Engineer: An aspartate on one of the target's helices takes hydrogen bonds from two serines of our nanobody. The target is an antibiotic biosynthesis monooxygenase from Vibrio.

Its sequence is: MTTLYVTAGLVLSSERPRQEVLAAMRQLTQATLTEPGCVSFEFLAHHADPSRFTLWERWDSEAALDAHYHKAHTRAYLSQGWTRIESLHKHYSLTSPEA

The starting nanobody is: QVQLVESGGGLVQAGGSLRLSCAASGYTDGILEMGWFRQAPGKEREGVAAMSASGSSTLYADSVKGRFTISRDKGKNTVYLQMDSLKPEDTATYYCAALIISREMRLEYQWGQGTQVTVSS

In silico complex, binder last:
């Protein structure tokens, strides 16, 4: 199995207060860290732009990420439209046999 | 923003085989599943085979199980449908489909233009 890295560039797209979006992000993070195969999952606020975030993820396998998209907490989060995806990329480490 | 291009359709005698290909490009890291649907004239579009993005999970319609095999190229966004033991009732337009997470955070299907498969008796 090969560790899968995911980066997503996100921008706020909800008319709700930013603090509610942050709370939703924290709630998703706590739930996601309990999933089998989740190594790390972290929203990072951009230094100079409060409307933008980077989501930084590591998974034990692509299959673990597949399962994540089917979790009820993930689907519930996505259905709220808190952010829009500006970029989404899957990566392997340069030391991975998949590289 | 995912483009899907199918190939490999054609006319084949009953009992024969065909291999369909579907190449995805563009926003491919948003793909959650890829698969094949088909539609015969006067009928509803039906699912044939699907595969998760990792390739770890597959699903087949009962009518094709054991005869059709979905597969993918590692490191490429191409899926294949190997169709063996073809029957006249497999005649249809076959569509590649990708289930994606859209930039607006919705689950959506993206469709290819379709390729015709005709099985003569």

What holds them together?

Analyst: Every structure and outcome here is a computational prediction, with no assay behind it. Numbering runs sequentially along each chain, without an antibody scheme. That aspartate is target Asp66, met by Ser52 and Ser54 in the binder's CDR2 loop. CDR1 lies against target Tyr69 and the Leu88 to Lys90 strand, while CDR3 covers target Arg75, Leu78 and Ile85.

Engineer: Is Y27F, in CDR1, an upgrade?

Analyst: No, a predicted downgrade. Binder Tyr27 rests against target Leu88. Phenylalanine keeps the ring, so the hydroxyl may matter, but the variant has no reliable placement to show how.

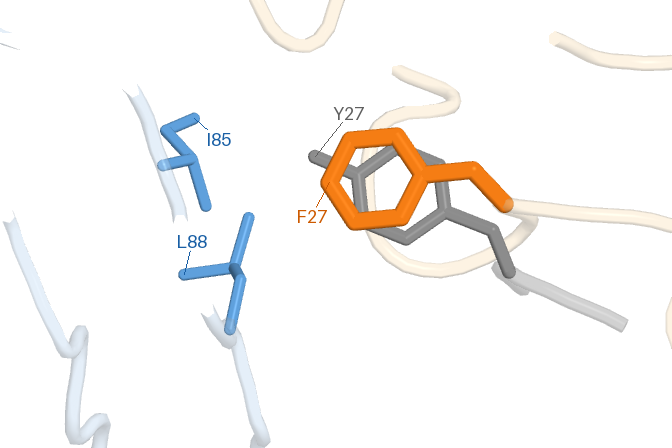
Y27F beside target Ile85 and Leu88, with the old side chain gray, the new one orange and target residues blue. Each close-up shows one of several predicted models, with close polar atoms joined by dashes; only those that persist from model to model count as bonds in the text.

Engineer: Is the variant with D29Q and R103V a stronger binder?

Analyst: No, it's predicted to be far weaker. Binder Asp29 touches target His89 and Lys90 and hydrogen-bonds to the Lys90 backbone, while binder Arg103 bonds to the backbone of target Ile85 and Glu86. Disturbing these strand contacts could explain the loss, but the variant's pose is uncertain and neither change can be blamed alone.

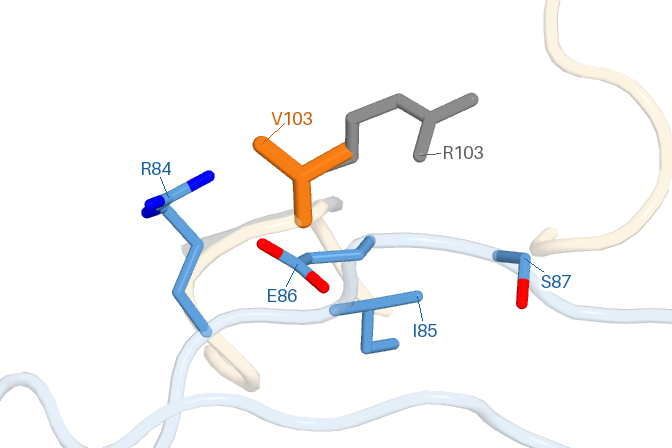
R103V beside target Arg84, Ile85, Glu86 and Ser87.

Engineer: Is I101L, in CDR3, predicted to strengthen or weaken binding?

Analyst: Predicted to weaken it. Binder Ile101 leans on target Leu78. Leucine keeps that contact and also reaches target Ile85, so the contacts don't explain the decline.

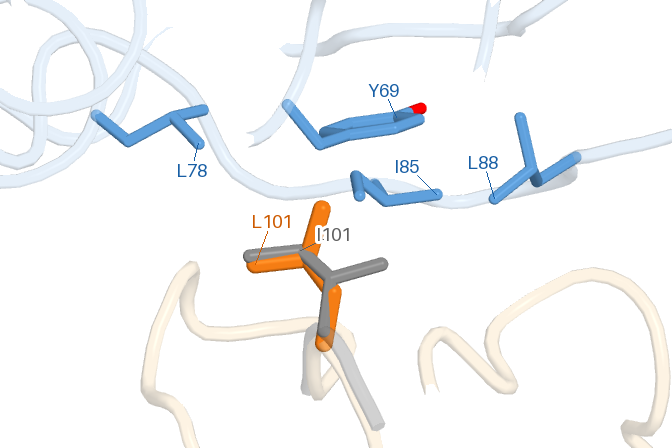
I101L among target Tyr69, Leu78, Ile85 and Leu88.

Engineer: If the binder carried L32Y, would binding get stronger?

Analyst: No, it's expected to weaken sharply. Leu32 in CDR1 sits against target Tyr69. A bulky, rigid ring may not fit beside that helix, though there is no dependable pose to confirm it.

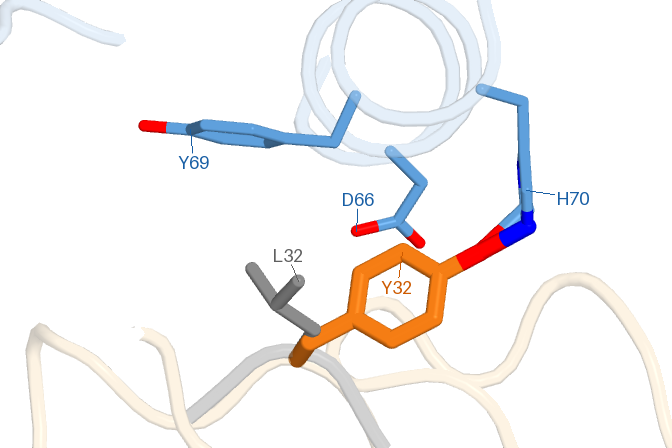
L32Y beside target Asp66, Tyr69 and His70.

Engineer: Is S54L an upgrade?

Analyst: No, a large predicted downgrade. Binder Ser54 touches target Glu62 and Ala63, and bonds to Asp66 through both backbone and hydroxyl. Leucine's forked side chain may sit badly there, but the variant can't be placed with confidence.

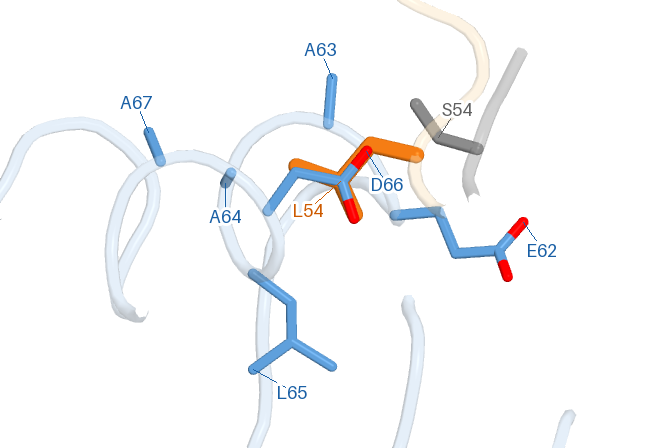
S54L laid onto the earlier design's pose, beside target Glu62 through Ala67.

Engineer: Is the variant with G30F and I101L a stronger binder?

Analyst: No, it's modelled as weaker, with an unresolved pose. In the parent sequence, CDR1's Gly30 only grazes target Leu88, and binder Ile101 meets target Leu78. I101L is already unfavorable alone, so this trial says little about the phenylalanine.

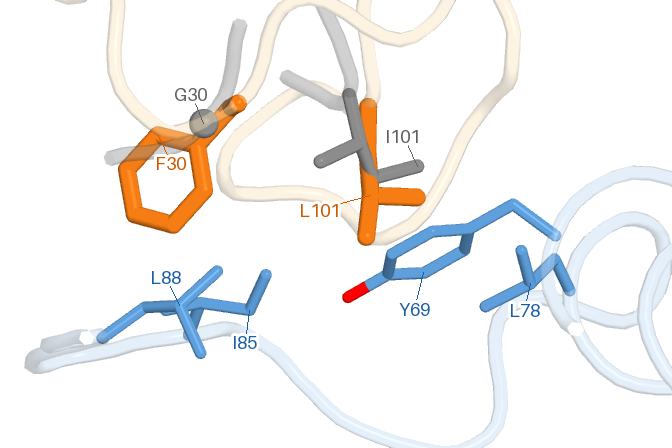
G30F and I101L among target Tyr69, Leu78, Ile85 and Leu88.

Engineer: Are L32V and I101F together predicted to strengthen or weaken binding?

Analyst: To weaken it greatly. One change shortens the side chain facing target Tyr69, and the other enlarges the one facing target Leu78. Both stay hydrophobic, which suggests shape matters, but no trustworthy pose emerges and their effects can't be separated.

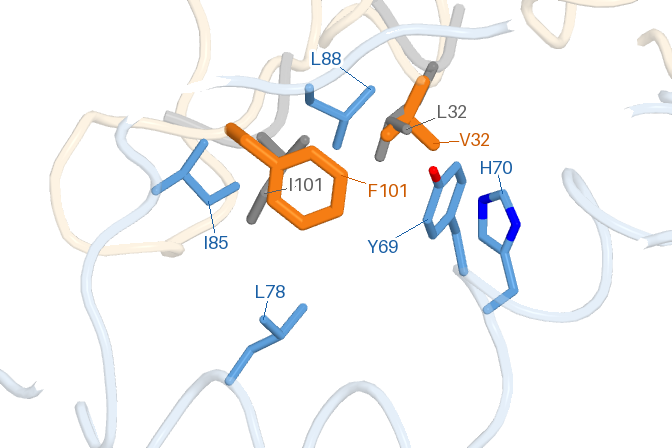
L32V and I101F among target Tyr69, His70, Leu78, Ile85 and Leu88.

Engineer: If the binder carried M105I, would binding get stronger?

Analyst: No, predicted binding would fall steeply. Met105 in CDR3 lies across target Leu78, Thr83 and Ile85. Isoleucine branches next to the backbone and may crowd the loop, although where this variant sits is unclear.

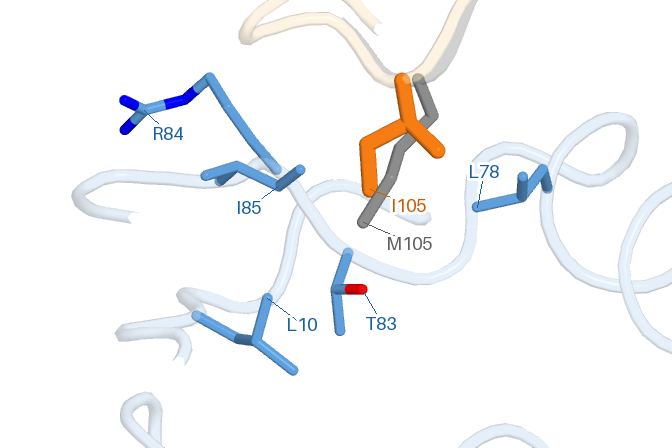
M105I near target Leu10, Leu78, Thr83, Arg84 and Ile85.

Engineer: Is M105G an upgrade?

Analyst: Yes, a predicted upgrade, and it becomes the parent sequence. Binder Gly105 only brushes target Leu78, Gly81, Thr83 and Ile85, but contacts appear elsewhere. Binder Ser52 packs against target Asp66, binder Ser56 hydrogen-bonds to it, and binder Ile101 reaches target Tyr69. A salt bridge from framework Lys74 to target Glu98 is lost. Glycine's small size or flexibility may let the whole binder settle better.

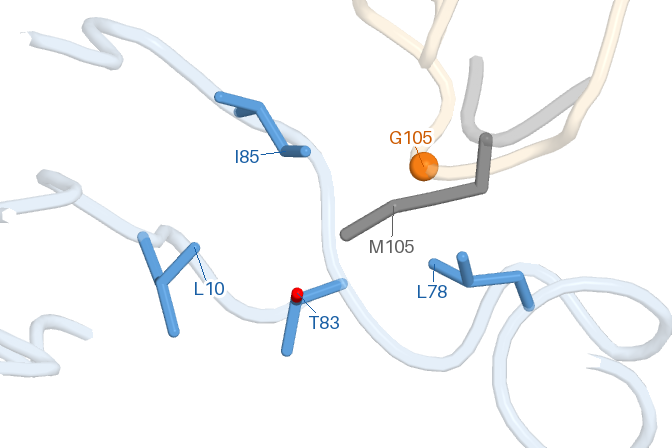
M105G near target Leu10, Leu78, Thr83 and Ile85.

Engineer: Is the S54M variant a stronger binder?

Analyst: Yes, it's computed to be stronger, and the change is kept. Binder Met54 gives up the hydroxyl bond to target Asp66, retains the backbone bond, and nestles among target Leu4, Glu62, Leu65, Asp66 and Lys90. Binder Ala53 gains a backbone bond to target Asp66 and contact with Tyr69, and binder Asp29 gains a backbone bond to target Lys90. Binder Glu33 and Ile101 lose target His70 and Tyr69, respectively.

An unbranched, flexible chain may enter a space that leucine cannot, though the S54L trial has a different parent sequence.

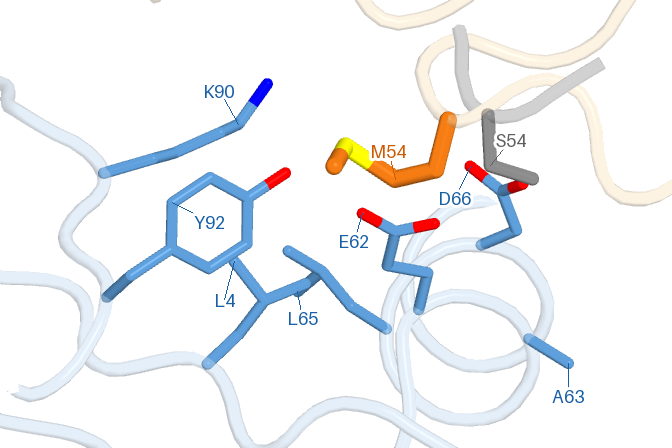
S54M among target Leu4, Glu62, Leu65, Asp66, Lys90 and Tyr92.

Engineer: Is R103M predicted to strengthen or weaken binding?

Analyst: Neither; predicted binding stays about the same, and the parent sequence keeps Arg103. Both residues make the same backbone-to-backbone hydrogen bond with target Ile85, which may be why the charge is dispensable here. Elsewhere, binder Met54 loses touch with target Leu65.

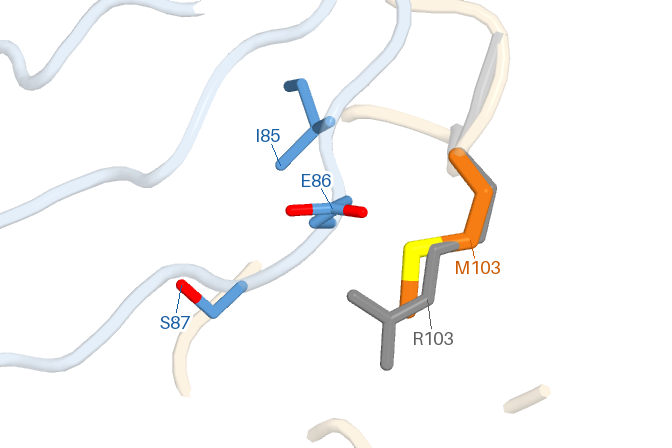
R103M beside target Ile85, Glu86 and Ser87.

Engineer: If the binder carried G30F and L99E, would binding get stronger?

Analyst: Yes, it's expected to get stronger, and both changes carry forward. Where binder Gly30 hardly reaches target Leu88, Phe30 spreads over target Ile85, Ser87 and Leu88, a largely hydrophobic strand surface suited to a ring. In CDR3, Leu99 merely skims target Arg75, whereas negatively charged Glu99 forms a salt bridge with it.

Binder Arg103 adds a bond to the backbone of target Ile85, and binder Arg106 meets target Gln80, while binder Asp29 loses its own backbone's bond to target Lys90. Either change, or both, could account for the gain.

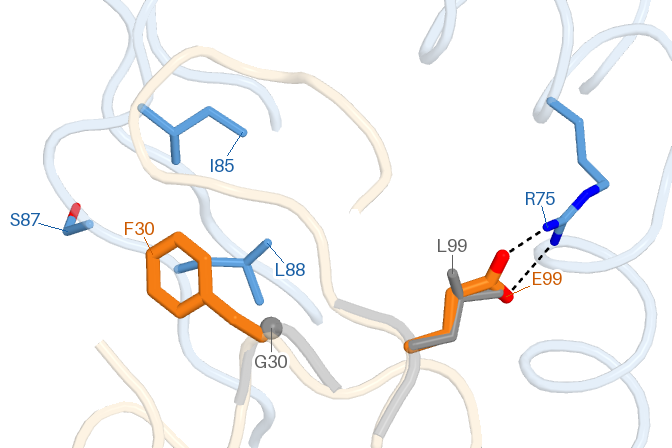
G30F and L99E with target Arg75, Ile85, Ser87 and Leu88.

Engineer: Is F30M with G55N an upgrade?

Analyst: No, a predicted downgrade. Binder Met30 keeps target Ile85 and Leu88 but misses Ser87. In CDR2, Asn55 touches target Glu62, Ala63 and Asp66, yet the backbone bonds from binder Gly55 and Ala53 to Asp66 disappear. New contacts with target Tyr69 apparently don't compensate. The cost could lie in either change.

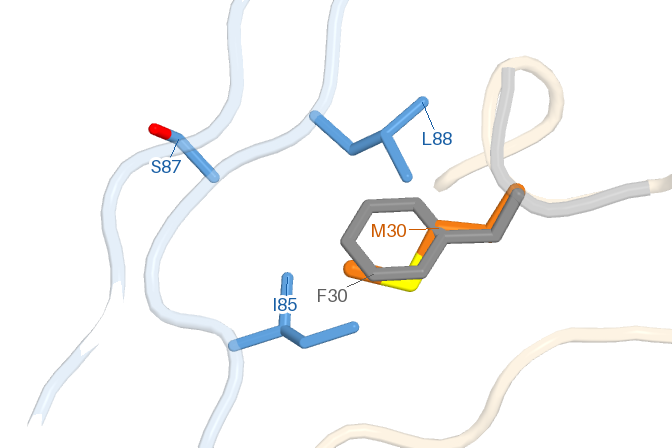
F30M beside target Ile85, Ser87 and Leu88.

Engineer: Is the D29Y variant a stronger binder?

Analyst: No, it's modelled as weaker. Binder Tyr29 still lies against target Leu88 and His89, but loses Asp29's packing and hydrogen bond with target Lys90. Binder Phe30 also loses target Ser87, and binder Arg103 loses a bond to target Ile85. A short polar side chain seems better matched to this strand.

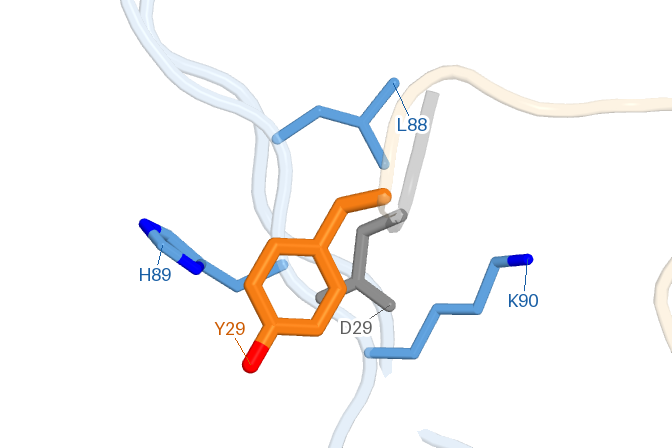
D29Y beside target Leu88, His89 and Lys90.

Engineer: Is S102N predicted to strengthen or weaken binding?

Analyst: Neither; the prediction is about level, so the parent sequence stands. Serine and asparagine at this CDR3 position both make only glancing contact with target Ile85, so there is probably little to gain or lose.

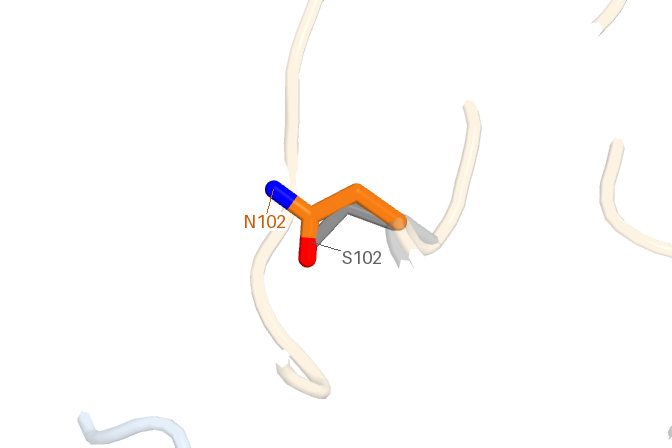
S102N, with no target residue close enough to be drawn.

Engineer: If the binder carried S56K and G105S, would binding get stronger?

Analyst: No, it's expected to become much weaker. Binder Ser56 sits against target Ala63 and holds Asp66 through backbone and hydroxyl, while Lys56 only grazes Ala63. Binder Ser105 gains hydrogen bonds to target Thr83 and packing against Ile85. CDR1 contacts also rearrange, with Phe30 gaining target Tyr69 and His89, and Asp29 losing target Leu88 and His89. The lost Asp66 bonds are a plausible cause, but a side chain at binder position 105 may hurt too.

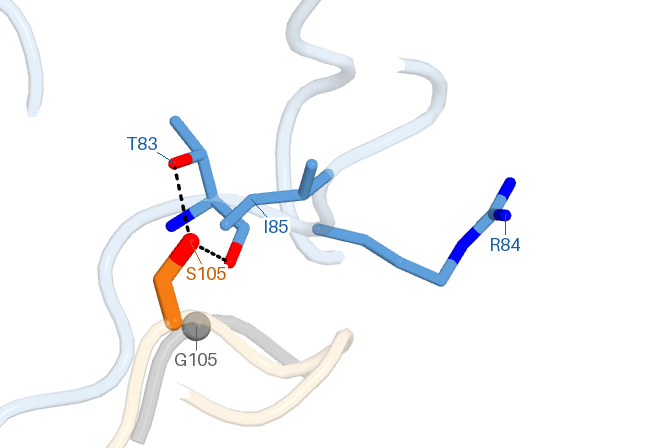
G105S beside target Thr83, Arg84 and Ile85.

Engineer: Is L32I with G55D an upgrade?

Analyst: No, a computed downgrade. Binder Ile32 keeps target Tyr69 and adds His70, but binder Asp55 has no steady contact where Gly55 bonds to target Asp66. The pose shifts: binder Phe30 reaches target Val6 and Tyr69, while binder Asp29 leaves target Leu88 and His89. Repulsion between the new aspartate and target Asp66 is plausible, though this trial doesn't isolate it.

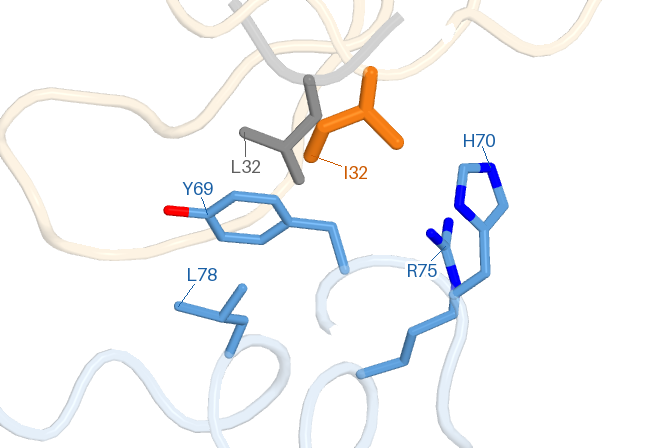
L32I near target Tyr69, His70, Arg75 and Leu78.

Engineer: Which design comes out best overall?

Analyst: The one carrying G30F, S54M, L99E and M105G. It is predicted to bind far better than the start, with a confidently modelled interface.

Its sequence is: QVQLVESGGGLVQAGGSLRLSCAASGYTDFILEMGWFRQAPGKEREGVAAMSAMGSSTLYADSVKGRFTISRDKGKNTVYLQMDSLKPEDTATYYCAAEIISREGRLEYQWGQGTQVTVSS

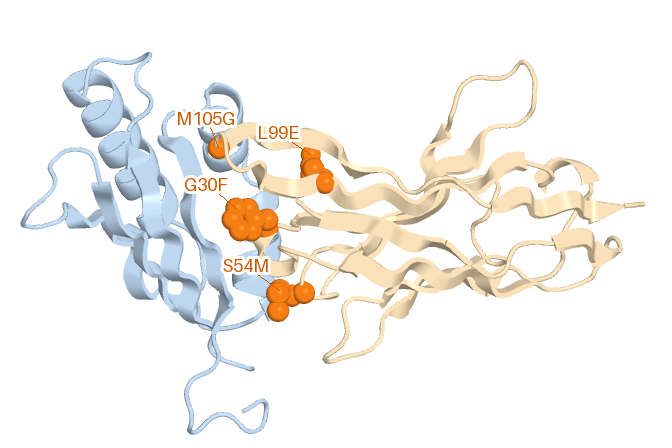
The whole final complex, with the target pale blue, the binder pale orange and side chains that differ from the start as orange spheres.

Engineer: So what does this target want from a binder?

Analyst: The predictions favor surrounding target Asp66 with hydrogen bonds from binder Ser52 through Ser56, many from the backbone, with a flexible Met54 reaching target Leu4 and Leu65. Along the target's Ile85 to Lys90 stretch, they favor a binder with short, polar Asp29 and backbone pairing at position 103. Aromatic Phe30 over that strand and acidic Glu99 opposite target Arg75 are favored as a pair. Aliphatic binder Leu32 and Ile101 cover target Tyr69 and Leu78, and glycine fares best of the residues tried at binder position 105.

On the binder, the predictions argue against phenylalanine at 27, tyrosine at 29 or 32, leucine at 54 or 101, and isoleucine at 105. Less certainly, since those changes come in pairs, they discourage replacing Gly55 or Ser56. They favor judging a change by the whole interface, because a side chain can gain contacts while predicted binding falls.